The target is a cytochrome c domain-containing protein from Neisseriales: MMGLFGALLLAGSAQADRDPEALARTWCANCHGADGNSVSPLFPRIAGQQAAYLGQQLKLFREQSRSDQAAHDYMWGVAGGLSDAEIAGVAGYFAAQTPKPNYAAGDAARPAVGKEIFLRGKGDSVPACFACHGPRAEGTEQAPRLAGQHAAYLLKQLHVFSTSQRPAAVSMQAIVHGLNEEELNSLAAYLQGL

The starting design is an 83-residue minibinder: NESDYYYTNNEGLTEEQKEKKKKIFEKFDEIAEKSAEIMQDIDELIELAEDFSKAKEELKELDELLLERFMVLLKIYRKVRSQ

The site is mostly helical. The binder's first helix lies against target T26, W27 and N30, while its second also meets W27 and N30 and reaches target C31, the loop residue F43 and the stretch from H72 to G81. All structures and outcomes here come from computation, not from experiment.

Q: Binder S35, in helix 1, hydrogen-bonds to target N30, and binder L67, in helix 2, rests against target F43. Is S35N+L67A worth synthesizing for tighter binding?

A: Probably not; predicted binding looks unchanged. N35 keeps the hydrogen bond, A67 still reaches F43, and binder E64 picks up target S40. Preserving the original contacts may be why the pair is tolerated. The starting design remains the running best.

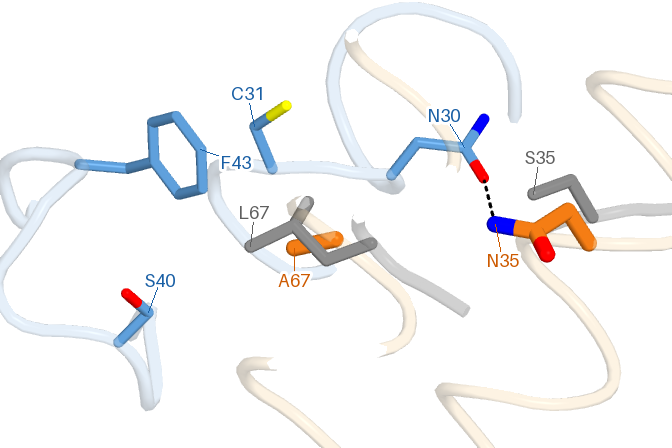
S35N+L67A is shown with old side chains in gray, new ones in orange, and target N30, C31, S40 and F43 in blue. Throughout, dashed lines are the polar contacts of just the one model drawn; some don't hold up in repeat predictions, and the text doesn't count them.

Q: Binder D4 sits in a loop and has no lasting contact with the target. Is D4E an upgrade?

A: No, more of a predicted sidegrade, and it is not kept. E4 has the same charge and finds no partner either, although binder L74 gains contact with target G77.

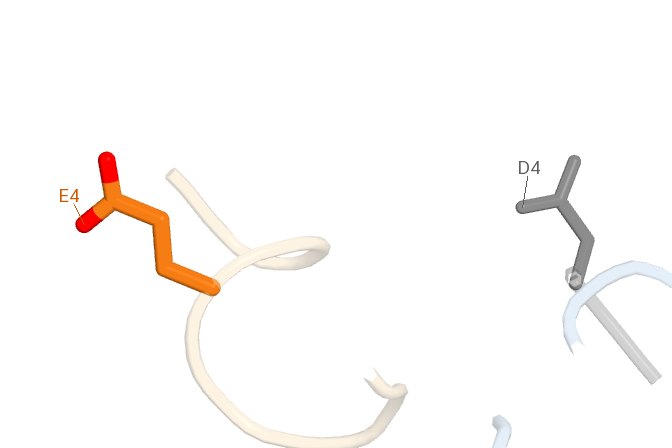
D4E is shown with the old binder laid onto the new pose and no target residue near enough to draw.

Q: Binder R81, in helix 2, lies against target G81. Is R81K an improvement or a regression over the running best?

A: Neither; it is predicted to perform on par, so R81 stays. The pose shifts and the shorter lysine only grazes G81, suggesting that close packing there adds little.

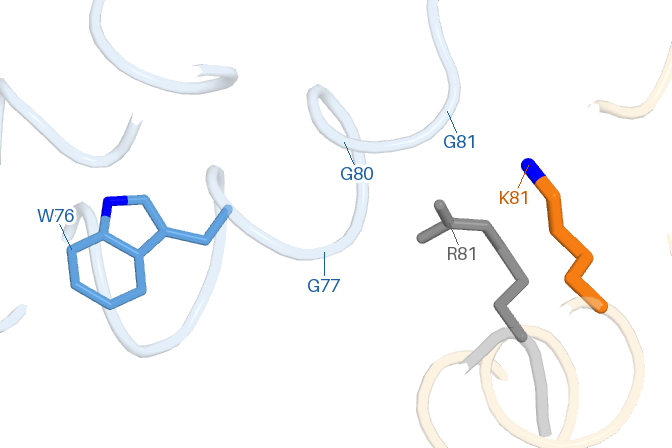
R81K is shown with target W76, G77, G80 and G81.

Q: Binder loop residue Y7 brushes target S13, G81 and E86. With Y7W, would the binder hold on more firmly?

A: Yes, more firmly in the model, and this mutant becomes the running best. W7 itself makes no stable contact, but the pose shifts. Binder L67 meets target Y74, while binder R78 touches target G80 and hydrogen-bonds to the backbone of G77. The benefit may come indirectly from this reseating of helix 2.

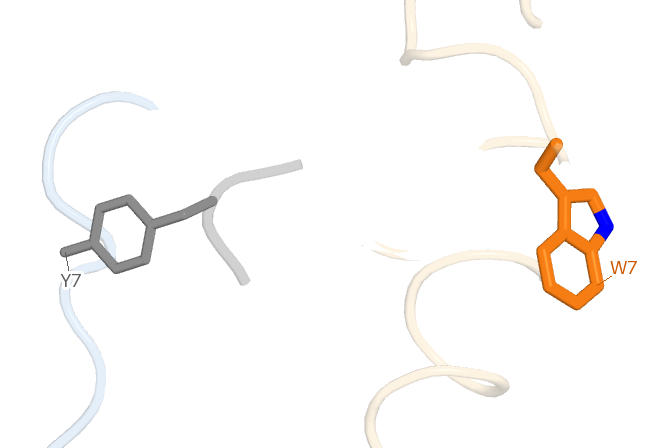
Y7W is shown with the old binder overlaid on the new pose and no target residue within drawing range.

Q: Binder M39, in helix 1, leans on target N30, while binder D63, in helix 2, has no regular partner. Is M39R+D63R worth synthesizing for tighter binding?

A: Yes, the prediction makes it likely worth it, and both mutations carry forward. R39 hydrogen-bonds to the backbone of target N30, as a methionine side chain could not, and R63 skims target V39. In the shifted pose, binder D29 forms a salt bridge with target R18 and binder F28 meets target W27, though binder D43 loses target V39. Neither mutation can be credited alone.

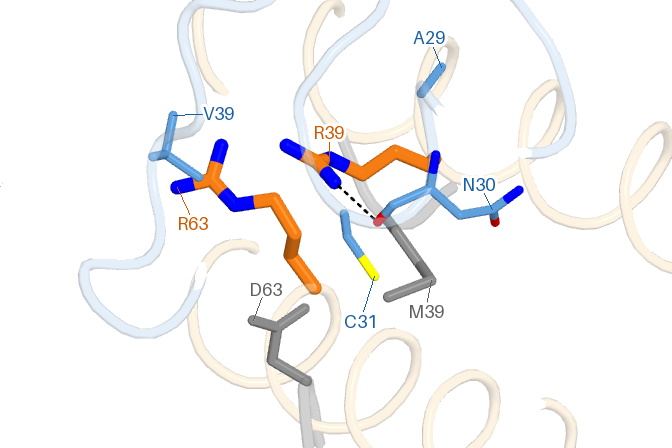
M39R+D63R is shown with target A29, N30, C31 and V39.

Q: Binder R39 now donates a hydrogen bond to the target N30 backbone. Is R39F an upgrade?

A: No, a large predicted downgrade, so R39 stays. The pose moves and F39 hardly reaches N30. A rigid ring without a donor group probably cannot replace arginine's flexible polar reach.

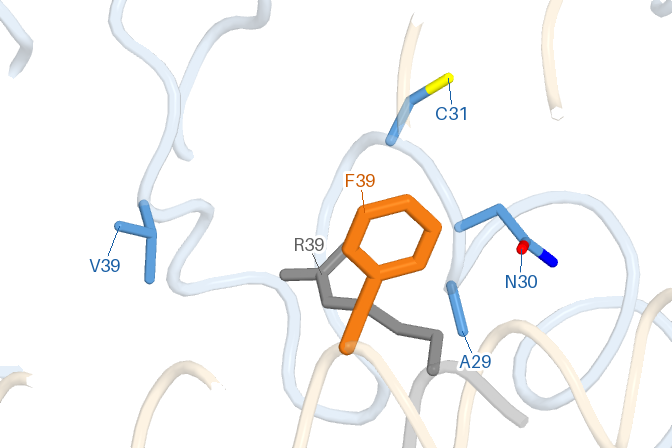
R39F is shown with target A29, N30, C31 and V39.

Q: Binder D43, in helix 1, currently makes no stable target contact. Is D43E an improvement or a regression?

A: A large predicted improvement, making it the running best. E43 only brushes target V39, but binder Y5, R39 and M71 gain packing against target S83, N30 and L42, respectively. The longer side chain may help the interface settle, though its own faint contact does not explain so large a gain.

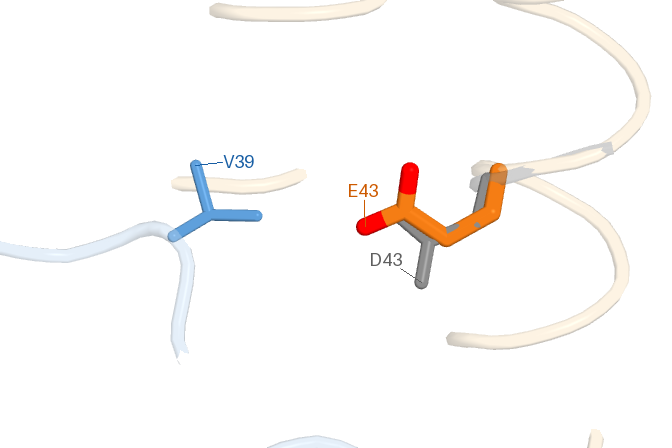
D43E is shown with target V39.

Q: Binder R39 rests on target N30, and binder F70, in helix 2, spans target W27, N30 and C31. Would R39L+F70I hold the target more firmly?

A: No, it is predicted to hold far less firmly and is dropped. L39 still meets N30, but I70 loses C31. The pose shifts and binder F28 leaves target W27, although binder E33 gains a salt bridge to target R25. Losing the arginine, the broad aromatic ring or both could be responsible.

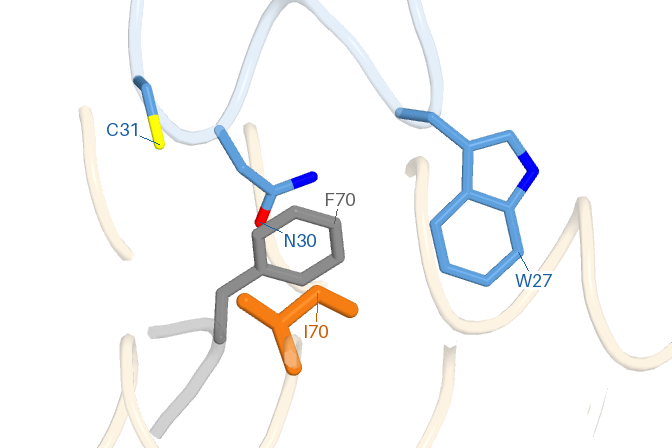
F70I is shown with target W27, N30 and C31.

Q: In the running best, binder R39 lies against target N30. Is R39A worth synthesizing for tighter binding?

A: No, it is expected to bind far worse, and R39 is retained. A39 has no lasting contact, the pose shifts, and the salt bridge from binder D29 to target R18 disappears. Since phenylalanine also fares poorly, this position probably needs polarity as well as length.

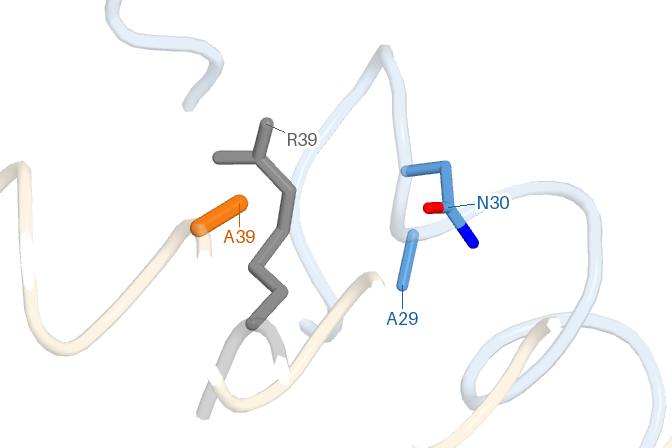
R39A is shown with target A29 and N30.

Q: Binder S35 hydrogen-bonds to target N30, and binder R63 now sits against target V39. Is S35D+R63W an upgrade?

A: No, a steep computed downgrade, and neither mutation is kept. W63 covers target V39 and S40, but D35 scarcely meets N30. Binder A36 also loses its backbone hydrogen bond to N30, though binder R39 gains a bond there. A charged aspartate may upset this polar cluster where neutral asparagine is tolerated, but the bulky tryptophan could also be at fault.

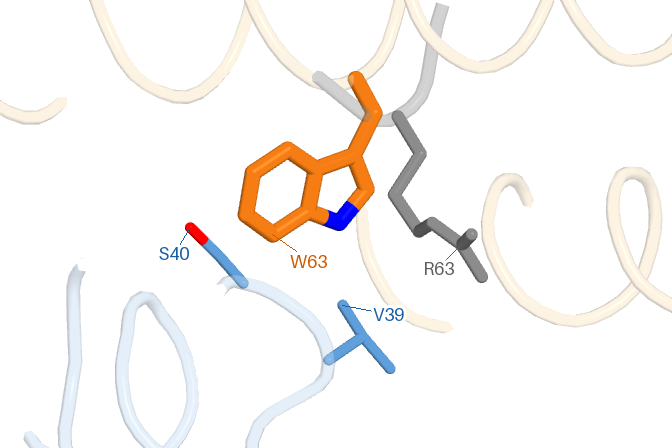
R63W is shown with target V39 and S40.

Q: Binder loop residue W7 touches target Q15 in the running best. Is W7S an improvement or a regression?

A: Neither; modelled binding is on par, and W7 stays. S7 has no stable contact, and binder Y5 and R78 lose packing with target S83 and G77, respectively. The large ring therefore seems dispensable here, which fits an indirect effect of Y7W.

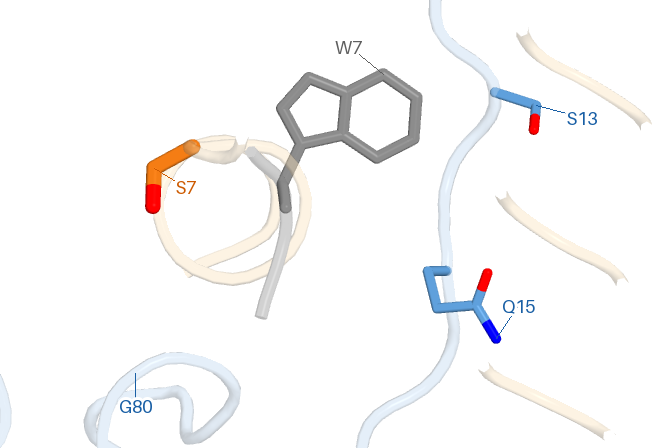
W7S is shown with target S13, Q15 and G80.

Q: In binder helix 2, M71 nestles among target L42, F43 and Y74, while Y77 meets target W27 and G77. Would M71L+Y77S grip more firmly?

A: No, less firmly according to the prediction, so the pair is set aside. L71 keeps F43 and Y74 but misses L42, and S77 loses W27 and only grazes G77. Both mutations reduce hydrophobic packing, so either may contribute.

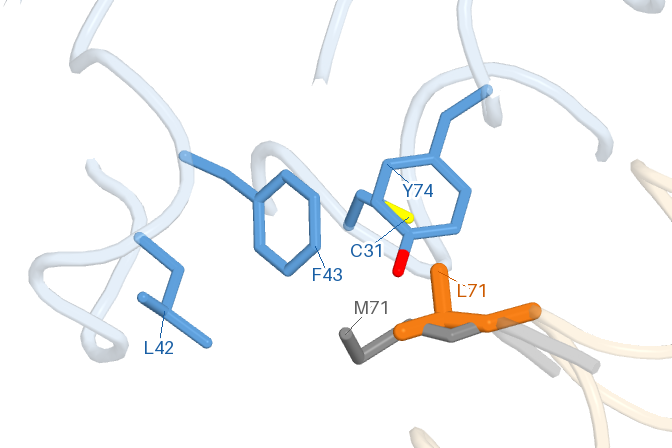
M71L is shown with target C31, L42, F43 and Y74.

Q: Binder loop residue Y6 lightly touches target G80 and G81. Is Y6N worth synthesizing for tighter binding?

A: Probably not; computed binding is about the same, and Y6 remains. N6 has no persistent contact, and binder R63 slips off target V39. Neither contact appears essential.

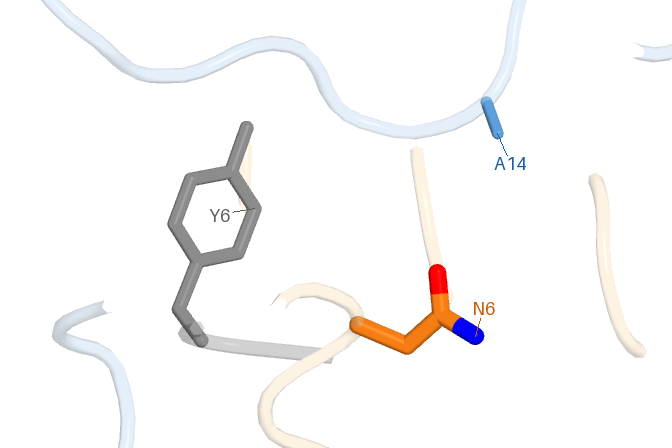
Y6N is shown near target A14, with the old binder laid onto the new pose.

Q: Binder D29, in helix 1, forms a salt bridge with target R18 and a hydrogen bond with target W27. Is D29Q an upgrade?

A: No, a predicted downgrade, so D29 stays. Q29 hydrogen-bonds to R18 and merely rests against W27. The neutral amide gives up both the charge pairing and the bond to W27, which likely accounts for the loss.

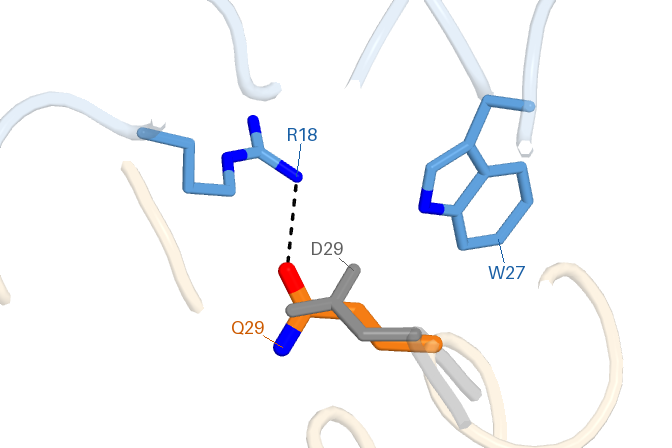
D29Q is shown with target R18 and W27.

Q: Binder A36, in helix 1, sits against target T26, and its backbone hydrogen-bonds to target N30. Is A36V an improvement or a regression?

A: A large predicted regression, and it is not kept. V36 touches target T26, A29 and N30, but the hydrogen bond is gone. The pose shifts, with binder L67 and M71 losing target C31 and L42, respectively. The branched side chain probably crowds a spot where the helices need to approach closely.

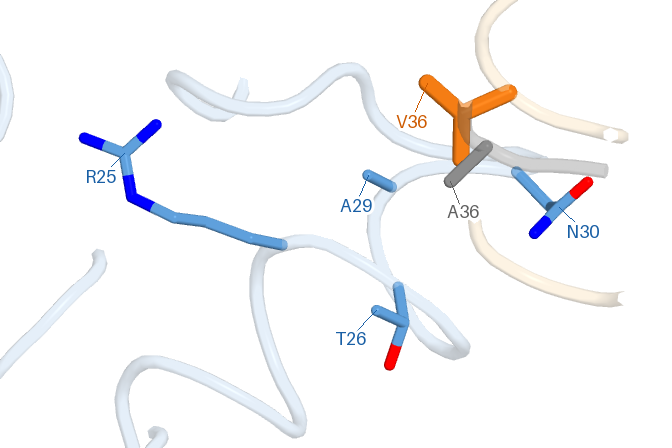
A36V is shown with target R25, T26, A29 and N30.

The best design overall carries Y7W+M39R+D43E+D63R and is predicted to bind far better than the start, with a confidently modelled interface: NESDYYWTNNEGLTEEQKEKKKKIFEKFDEIAEKSAEIRQDIEELIELAEDFSKAKEELKELRELLLERFMVLLKIYRKVRSQ

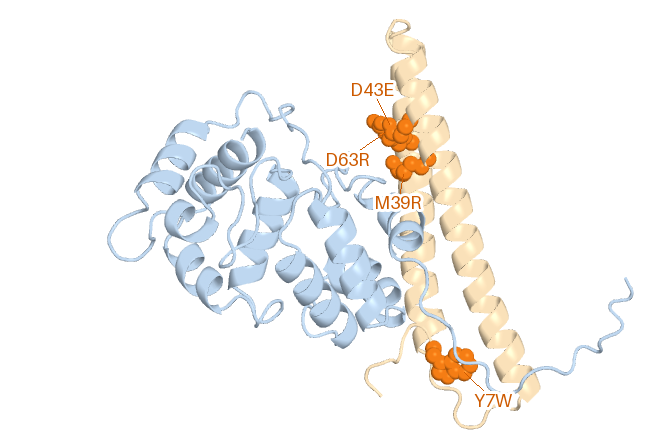
The final complex is shown with the target in pale blue, the binder in pale orange and the side chains that differ from the start as orange spheres.

The predictions favor a binder that fits closely around target W27 and N30. On binder helix 1, that means an acidic D29 to pair with target R18 and W27, a small A36, and a long, polar R39. Glutamate is strongly preferred to aspartate at binder position 43, though the contacts leave the reason unclear. A neutral hydrogen-bonding side chain appears to suit position 35.

On binder helix 2, the favored design keeps aromatic F70 and Y77 against target W27, flexible M71 among target L42, F43 and Y74, and R63 beside target V39. The evidence for these, as for position 35, comes only from paired mutations. Binder positions 4, 6 and 81 tolerate the substitutions tried, and position 7 accepts serine in place of tryptophan. The clearest things to avoid in the binder are added bulk at 36, a short or aromatic replacement at 39, and loss of the negative charge at 29.